The starting design is a 120-residue nanobody modelled against a PilZ domain-containing protein from Gammaproteobacteria. It lies across the target's strands, with CDR3 hydrogen-bonded to one of them, CDR1 and CDR2 resting on nonpolar side chains, and the framework leaning against a loop.

Target sequence: MTHNCSKEHDRELERHIINGDVDVYDSLRDMYVGRLVNIHTQGLMVMGDLSLEEDRLYTLDLHLPEPVNDQMVIHLGVDCLWTREADLAGKYWIGFSIIDASSQALQSIQALVERLGESY

Starting design: QVQLQESGGGLVQAGGSLRLSCAASGSTSSIIAMGWYRQAPGKEREFVAGITYNGSTFYADSVKGRFTISRDNDTVYLQMNSLKPEDTAVYYCAAVVLASSIDEGPINYWGQGTQVTVSS

Numbering is sequential along each chain and follows no antibody scheme. Structures and changes in binding alike come from a computational model that predicts and assesses interfaces; none is measured. Each trial edits the incumbent, the best binder so far.

Trial 1, p.Pro106Phe in CDR3, comes out behind the starting design in the prediction. The proline nestles against target Met45, Trp82 and Trp93, while its backbone hydrogen-bonds to target Arg84. With phenylalanine, the binder cannot be placed reliably. The site may need a compact ring and its backbone restraint more than extra nonpolar surface.

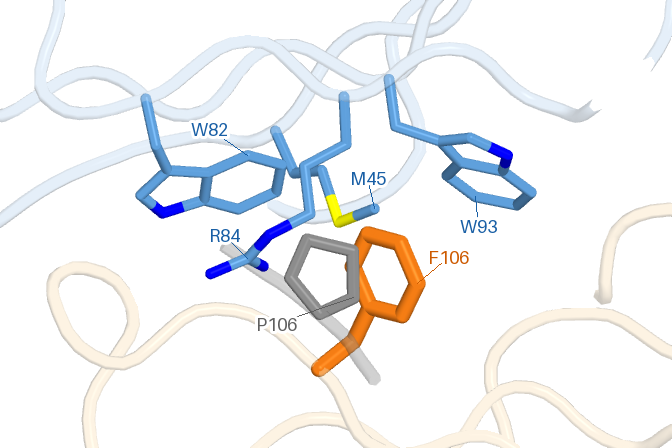
The p.Pro106Phe edit, with the old side chain gray, the new one orange, and target Met45, Trp82, Arg84 and Trp93 blue. Here and below, any dashes link polar atoms that lie close in one sampled model; the discussion ignores those that don't recur across predictions.

Trial 2 combines p.Tyr53Lys, p.Gly105Ala and p.Pro106Lys, and predicted affinity is lower. In the incumbent, Tyr53 of CDR2 only grazes target Glu118, and Gly105 skims target Trp82 and Arg84. The variant's pose is uncertain. Putting a flexible, charged lysine in the proline's nonpolar niche is a plausible cause, but this trial does not separate the edits.

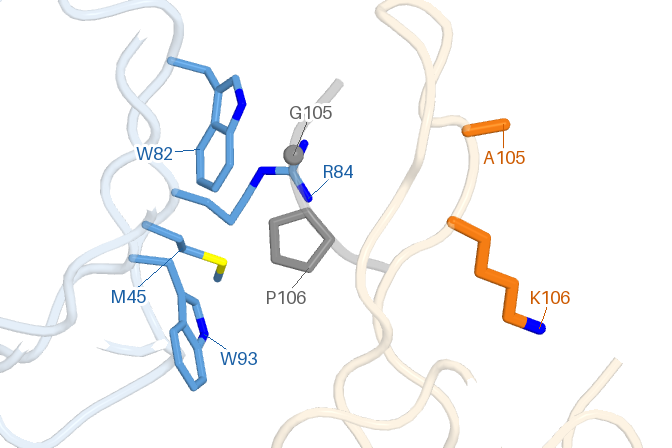
The p.Pro106Lys and p.Gly105Ala edits, laid onto the earlier design's pose beside target Met45, Trp82, Arg84 and Trp93.

In trial 3, p.Gly105Pro is computed to be favorable and is carried forward. Where glycine hardly reaches target Trp82 and Arg84, the proline ring rests against both, and binder Phe58 also picks up target Lys91. The benefit probably combines added contact surface with a stiffer loop, since consecutive prolines leave little flexibility to lose on binding.

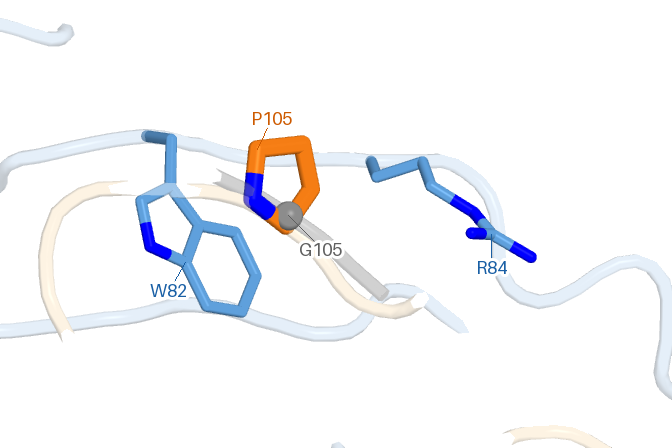
The p.Gly105Pro edit beside target Trp82 and Arg84.

Trial 4 pairs p.Ile102Arg with p.Asp103Leu and falls behind the new incumbent in the prediction. Binder Ile102 contacts target Leu81 and makes a backbone hydrogen bond to target Trp82, whereas binder Asp103 only brushes those residues. No dependable pose emerges for the variant. Arginine may suit the leucine's surroundings poorly, though either edit could be responsible.

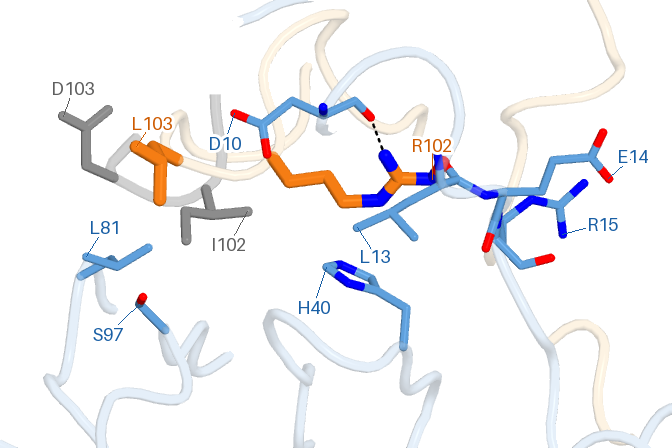
The p.Ile102Arg and p.Asp103Leu edits, with target residues including Arg15, His40 and Leu81.

Trial 5, p.Tyr53Phe, leaves predicted affinity about level, so the incumbent stays. Neither ring holds a consistent contact with the target, which fits the hydroxyl being dispensable. Elsewhere, binder Ile32 loses target Val37 and binder Leu98 loses target Met45, at no evident cost.

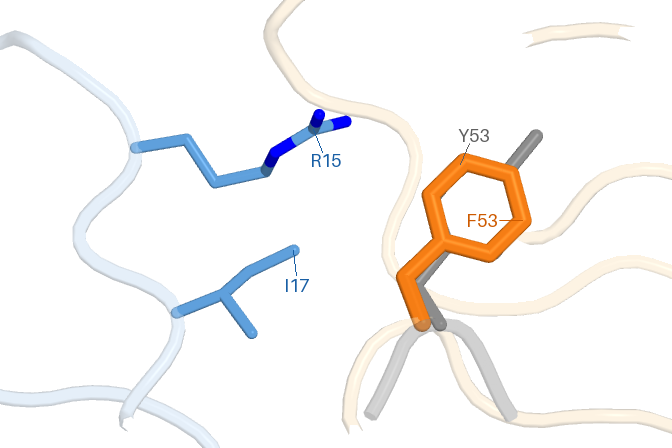
The p.Tyr53Phe edit, shown with target Arg15 and Ile17.

With p.Pro106Thr in trial 6, predicted affinity is much lower. The proline's seat among target Met45, Trp82 and Trp93 gives way to an unresolved pose. Threonine is close to proline in size, so excess bulk is unlikely to be the whole problem at this position. Its polar hydroxyl and freer backbone may both count against it.

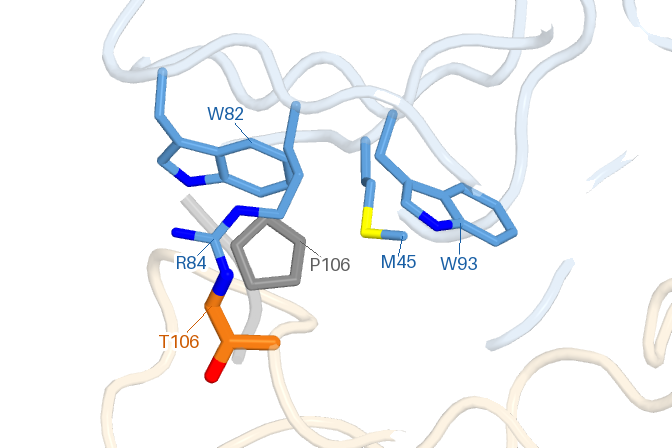
The p.Pro106Thr edit among target Met45, Trp82, Arg84 and Trp93.

Trial 7 brings p.Ile102Val, p.Asp103Trp and p.Pro105Ala, a set computed to be unfavorable. Binder Val102 moves to target Gly43 and Leu44. The new tryptophan takes over the contact with target Leu81 and the backbone bond to target Trp82, and also reaches target Gln42 and Ser97. Binder Ala105 still meets target Trp82 and Arg84. The handover suggests that part of the loop slips by a residue, and this shift or the lost proline may outweigh the added contacts.

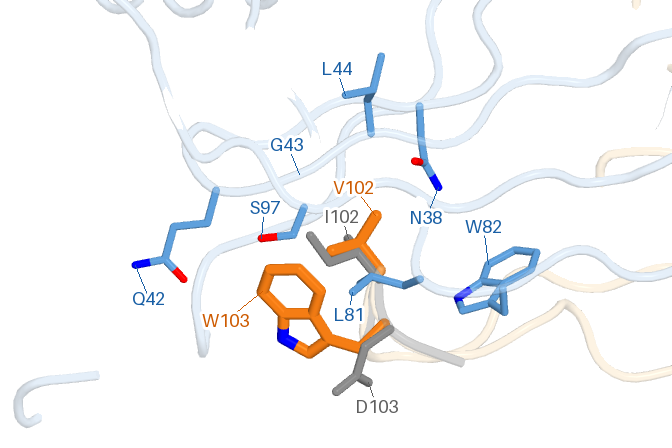
The p.Ile102Val and p.Asp103Trp edits, with the old binder laid onto the new pose near target Gln42, Gly43, Leu44, Leu81, Trp82 and Ser97.

Trial 8, p.Ile32Met in CDR1, comes out behind in the prediction. Both side chains touch target Val37, Met45 and Trp93, and the variant even adds contacts from binder Phe47 to target Asp87 and from binder Leu98 to target Tyr120. The contacts do not explain the result. Branched isoleucine may simply fill this patch more snugly than flexible methionine.

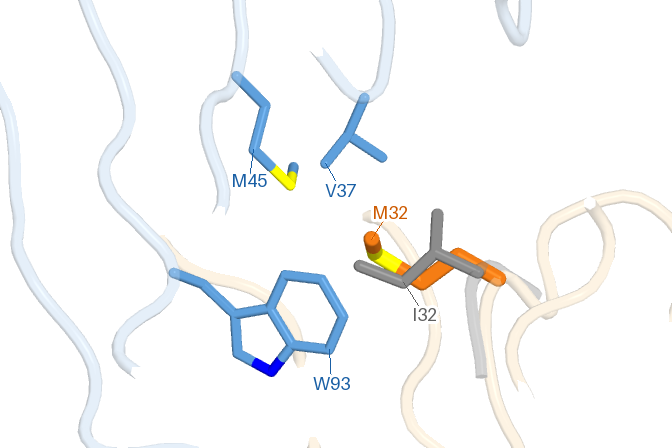
The p.Ile32Met edit against target Val37, Met45 and Trp93.

In trial 9, p.Pro106Val lowers predicted affinity. The model cannot settle on a placement, so it is unclear whether the proline's contacts with target Met45, Trp82, Arg84 and Trp93 survive. Even a small nonpolar replacement falls short, as do phenylalanine and threonine, which points to proline's ring shape and backbone geometry as the important features.

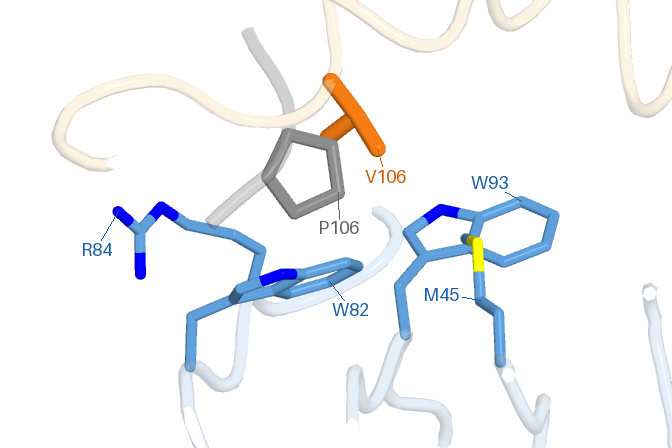
The p.Pro106Val edit with target Met45, Trp82, Arg84 and Trp93.

Trial 10 joins p.Tyr53Phe, p.Asp103Ser and p.Glu104Tyr; it comes out ahead in the prediction, and all three edits are kept. Binder Phe53 still lacks a stable partner, Ser103 skims target Leu81 and Trp82 as aspartate does, and Tyr104 retains the backbone bond to target Trp82. These contacts offer no explanation. Because p.Tyr53Phe alone is neutral, the CDR3 pair is the likelier source, perhaps through removing two negative charges that are costly to shield from water.

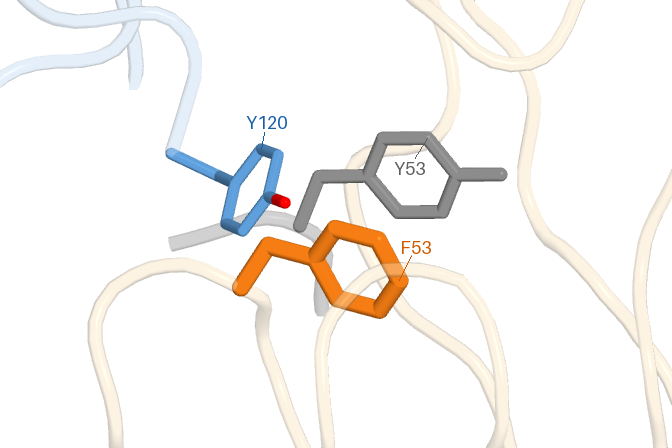
The p.Tyr53Phe edit, shown with target Tyr120.

Trial 11, comprising p.Ile32Val, p.Phe58Leu and p.Ser101Thr, is computed to be strongly unfavorable. The shorter Val32 keeps target Ile17, Val37, Met45 and Trp93 as neighbours, while binder position 58 trades target Met47 and Lys91 for Leu88 and Ala89. Binder Thr101 gains a backbone hydrogen bond to target Arg15, binder Asn108 bonds to target Asp87, and binder Phe53 reaches target Ile17. Looser packing by two smaller side chains may outweigh these additions, but no single edit can be blamed.

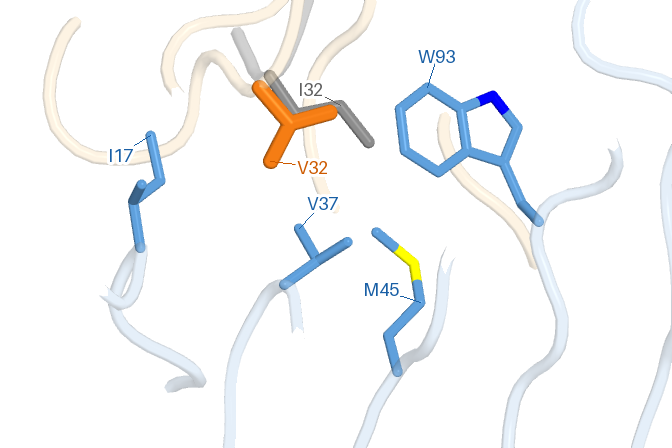
The p.Ile32Val edit among target Ile17, Val37, Met45 and Trp93.

For trial 12, p.Met34Arg with p.Thr52Val, predicted affinity is higher, and both enter the incumbent. Binder position 34 has no lasting target contact before or after. Binder Val52 meets target Met47 as threonine does, but with a methyl in place of the hydroxyl, plausibly a better match for methionine. Next door, Phe53 now lies against target Ile17, Leu36 and Val37, while binder Phe47, Phe58 and Ile102 release target Ala89, Met47 and His40, respectively. CDR2 seems to settle onto the nonpolar surface, though each edit's share is unknown.

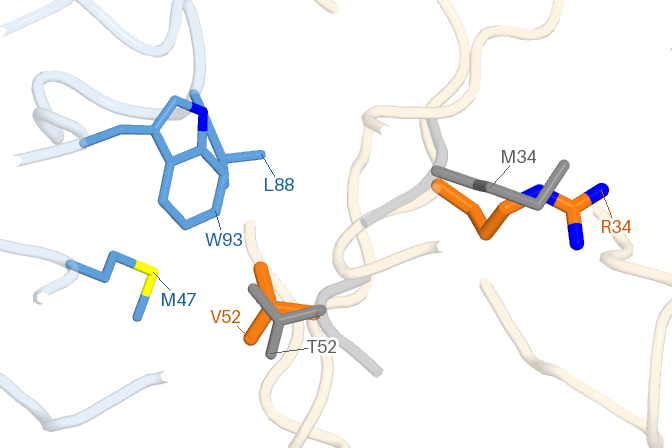
The p.Thr52Val and p.Met34Arg edits with target Met47, Leu88 and Trp93.

Trial 13, p.Phe58Tyr, makes essentially no difference in the prediction and is not retained. The ring keeps target Ala89 and Lys91 and adds Leu88 of the same loop. That loop apparently accommodates a hydroxyl without rewarding it.

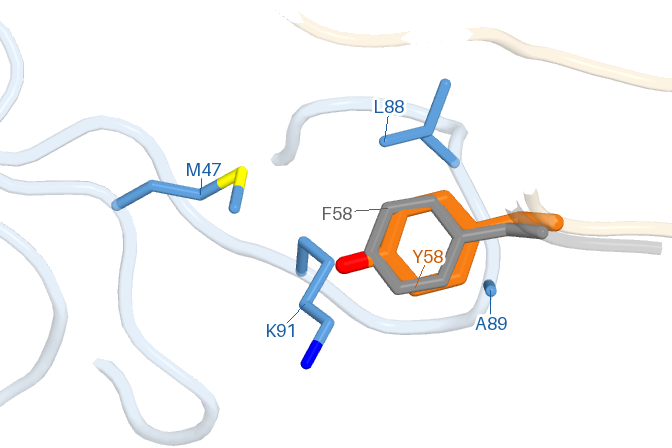
The p.Phe58Tyr edit near target Met47, Leu88, Ala89 and Lys91.

In trial 14, p.Leu98Pro is computed to be favorable and joins the incumbent. Leucine touches target Arg15, Ile17, Met45 and Tyr120, of which proline keeps only Met45. The backbone bond from binder Tyr104 to target Trp82, which has lapsed in the preceding incumbent, returns, and binder Ile102 leaves target Gly43. Since the side chain itself touches less, the benefit may come from holding CDR3 in a shape that suits the target strand.

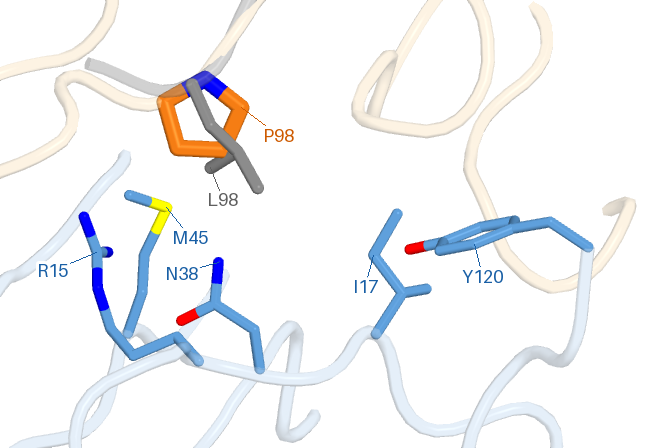
The p.Leu98Pro edit with target Arg15, Ile17, Asn38, Met45 and Tyr120.

Trial 15 makes the edit p.Phe53Arg, and predicted affinity is lower. By now the phenyl ring spans target Ile17, Arg35, Leu36, Val37 and Met47. Arginine retains only Ile17 and forms a salt bridge with target Glu118. That charge pair, probably competing with water, appears to be poor compensation for the ring's broad nonpolar contact.

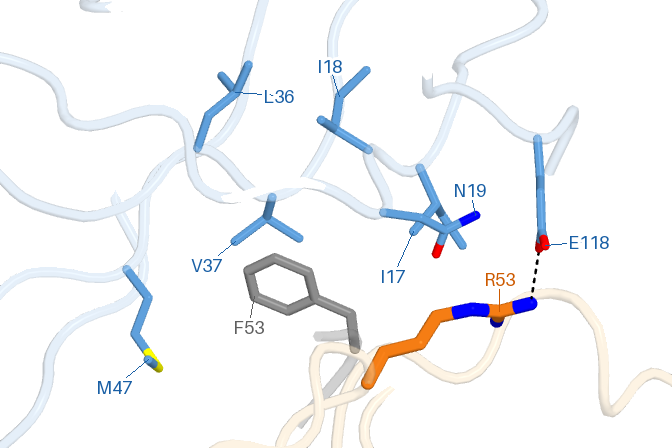
The p.Phe53Arg edit with target Ile17, Leu36, Val37, Met47 and Glu118.

Trial 16, p.Phe53Ile plus p.Ala99Tyr, comes out behind in the prediction. Binder Ile53 reaches only target Ile17, and binder Phe58 loses target Ala89. The new tyrosine preserves alanine's backbone hydrogen bond to target Arg15. The shrunken footprint at position 53 resembles that of arginine, suggesting that nonpolar character alone is insufficient there, although the tyrosine may also contribute.

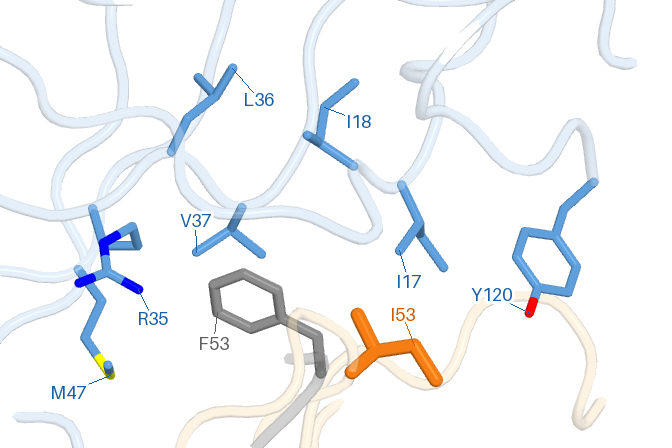
The p.Phe53Ile edit with target Ile17, Arg35, Leu36, Val37 and Met47.

Trial 17 groups p.Ser30Asn, p.Pro98Arg and p.Ala99Gly, giving far lower predicted affinity. Binder position 30 stays marginal, brushing target Glu14 instead of Ile17. Binder Arg98 gives up target Met45 for a salt bridge with target Glu14 and a hydrogen bond to the backbone of target Arg15, but sits close to that residue's positive charge. Binder Gly99 keeps its backbone bond to Arg15, while binder Tyr104 loses its bond to target Trp82. Charge repulsion and a slacker loop are both plausible costs.

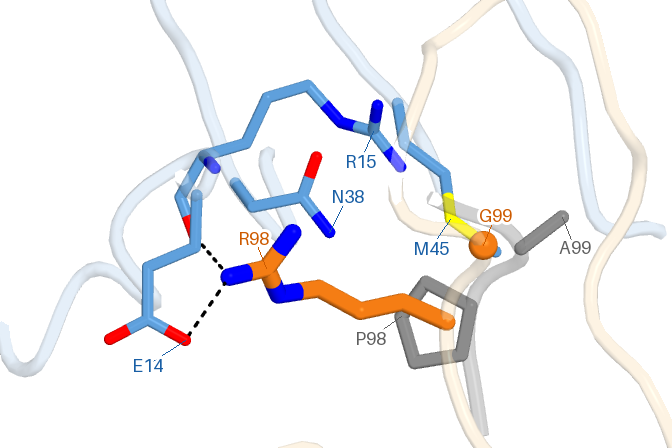
The p.Pro98Arg and p.Ala99Gly edits near target Glu14, Arg15, Asn38 and Met45.

Trial 18 combines p.Phe53Arg, p.Pro98Thr and p.Pro105Gly and comes out far behind in the prediction. Binder Arg53 again keeps target Ile17 and pairs with target Glu118. Binder position 98 shifts from target Met45 to Tyr120, and the restored glycine scarcely reaches target Trp82 and Arg84, although binder Ile102 regains target His40. The result fits the earlier single edits that favor the phenyl ring and each proline, without showing how the loss divides among them.

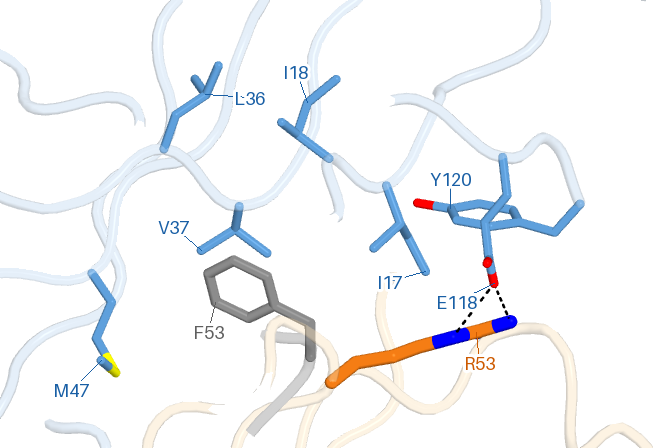
The p.Phe53Arg edit with target Ile17, Leu36, Val37, Met47, Glu118 and Tyr120.

The best design overall is the incumbent from trial 14, carrying p.Met34Arg, p.Thr52Val, p.Tyr53Phe, p.Leu98Pro, p.Asp103Ser, p.Glu104Tyr and p.Gly105Pro. Its predicted affinity is far higher than that of the starting design, and its interface is modelled with confidence.

Final design: QVQLQESGGGLVQAGGSLRLSCAASGSTSSIIARGWYRQAPGKEREFVAGIVFNGSTFYADSVKGRFTISRDNDTVYLQMNSLKPEDTAVYYCAAVVPASSISYPPINYWGQGTQVTVSS

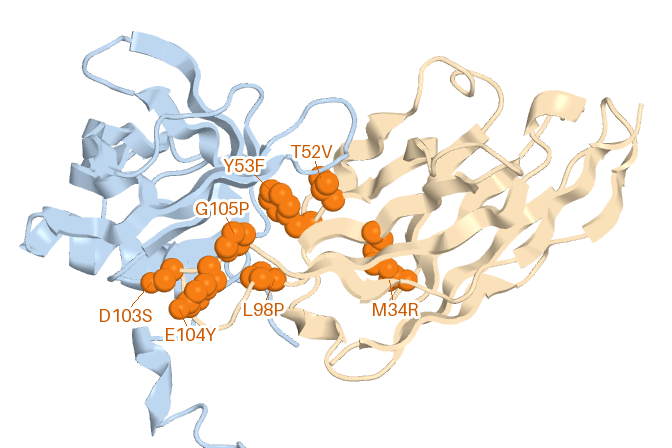
The whole final complex, with the target pale blue, the binder pale orange, and side chains that differ from the start as orange spheres.

Against this target, the predictions favor a proline-rich CDR3 that hydrogen-bonds through its backbone: binder Ala99 to target Arg15, Ile102 and Tyr104 to target Trp82, and Pro106 to target Arg84. Proline is preferred at binder position 98, beside target Met45, and at 105 and 106, which together cover target Trp82, Arg84 and Trp93. Every replacement tried at 106 leaves the pose uncertain. Uncharged Ser103 and Tyr104 in the binder are supported only as part of a group, as are Arg34 and Val52.

Around that loop, the predictions favor well-fitted nonpolar side chains: branched Ile32 on target Ile17, Val37, Met45 and Trp93, Val52 on target Met47, and a phenyl ring at 53 stretching from target Ile17 to Met47. Phenylalanine or tyrosine suits binder position 58, which joins framework Tyr37 and Phe47 along the target loop from Asp87 to Lys91. The changes to avoid, by these predictions, are removing the CDR3 prolines, shrinking the nonpolar anchors, and trading their contacts for salt bridges to target Glu14 or Glu118.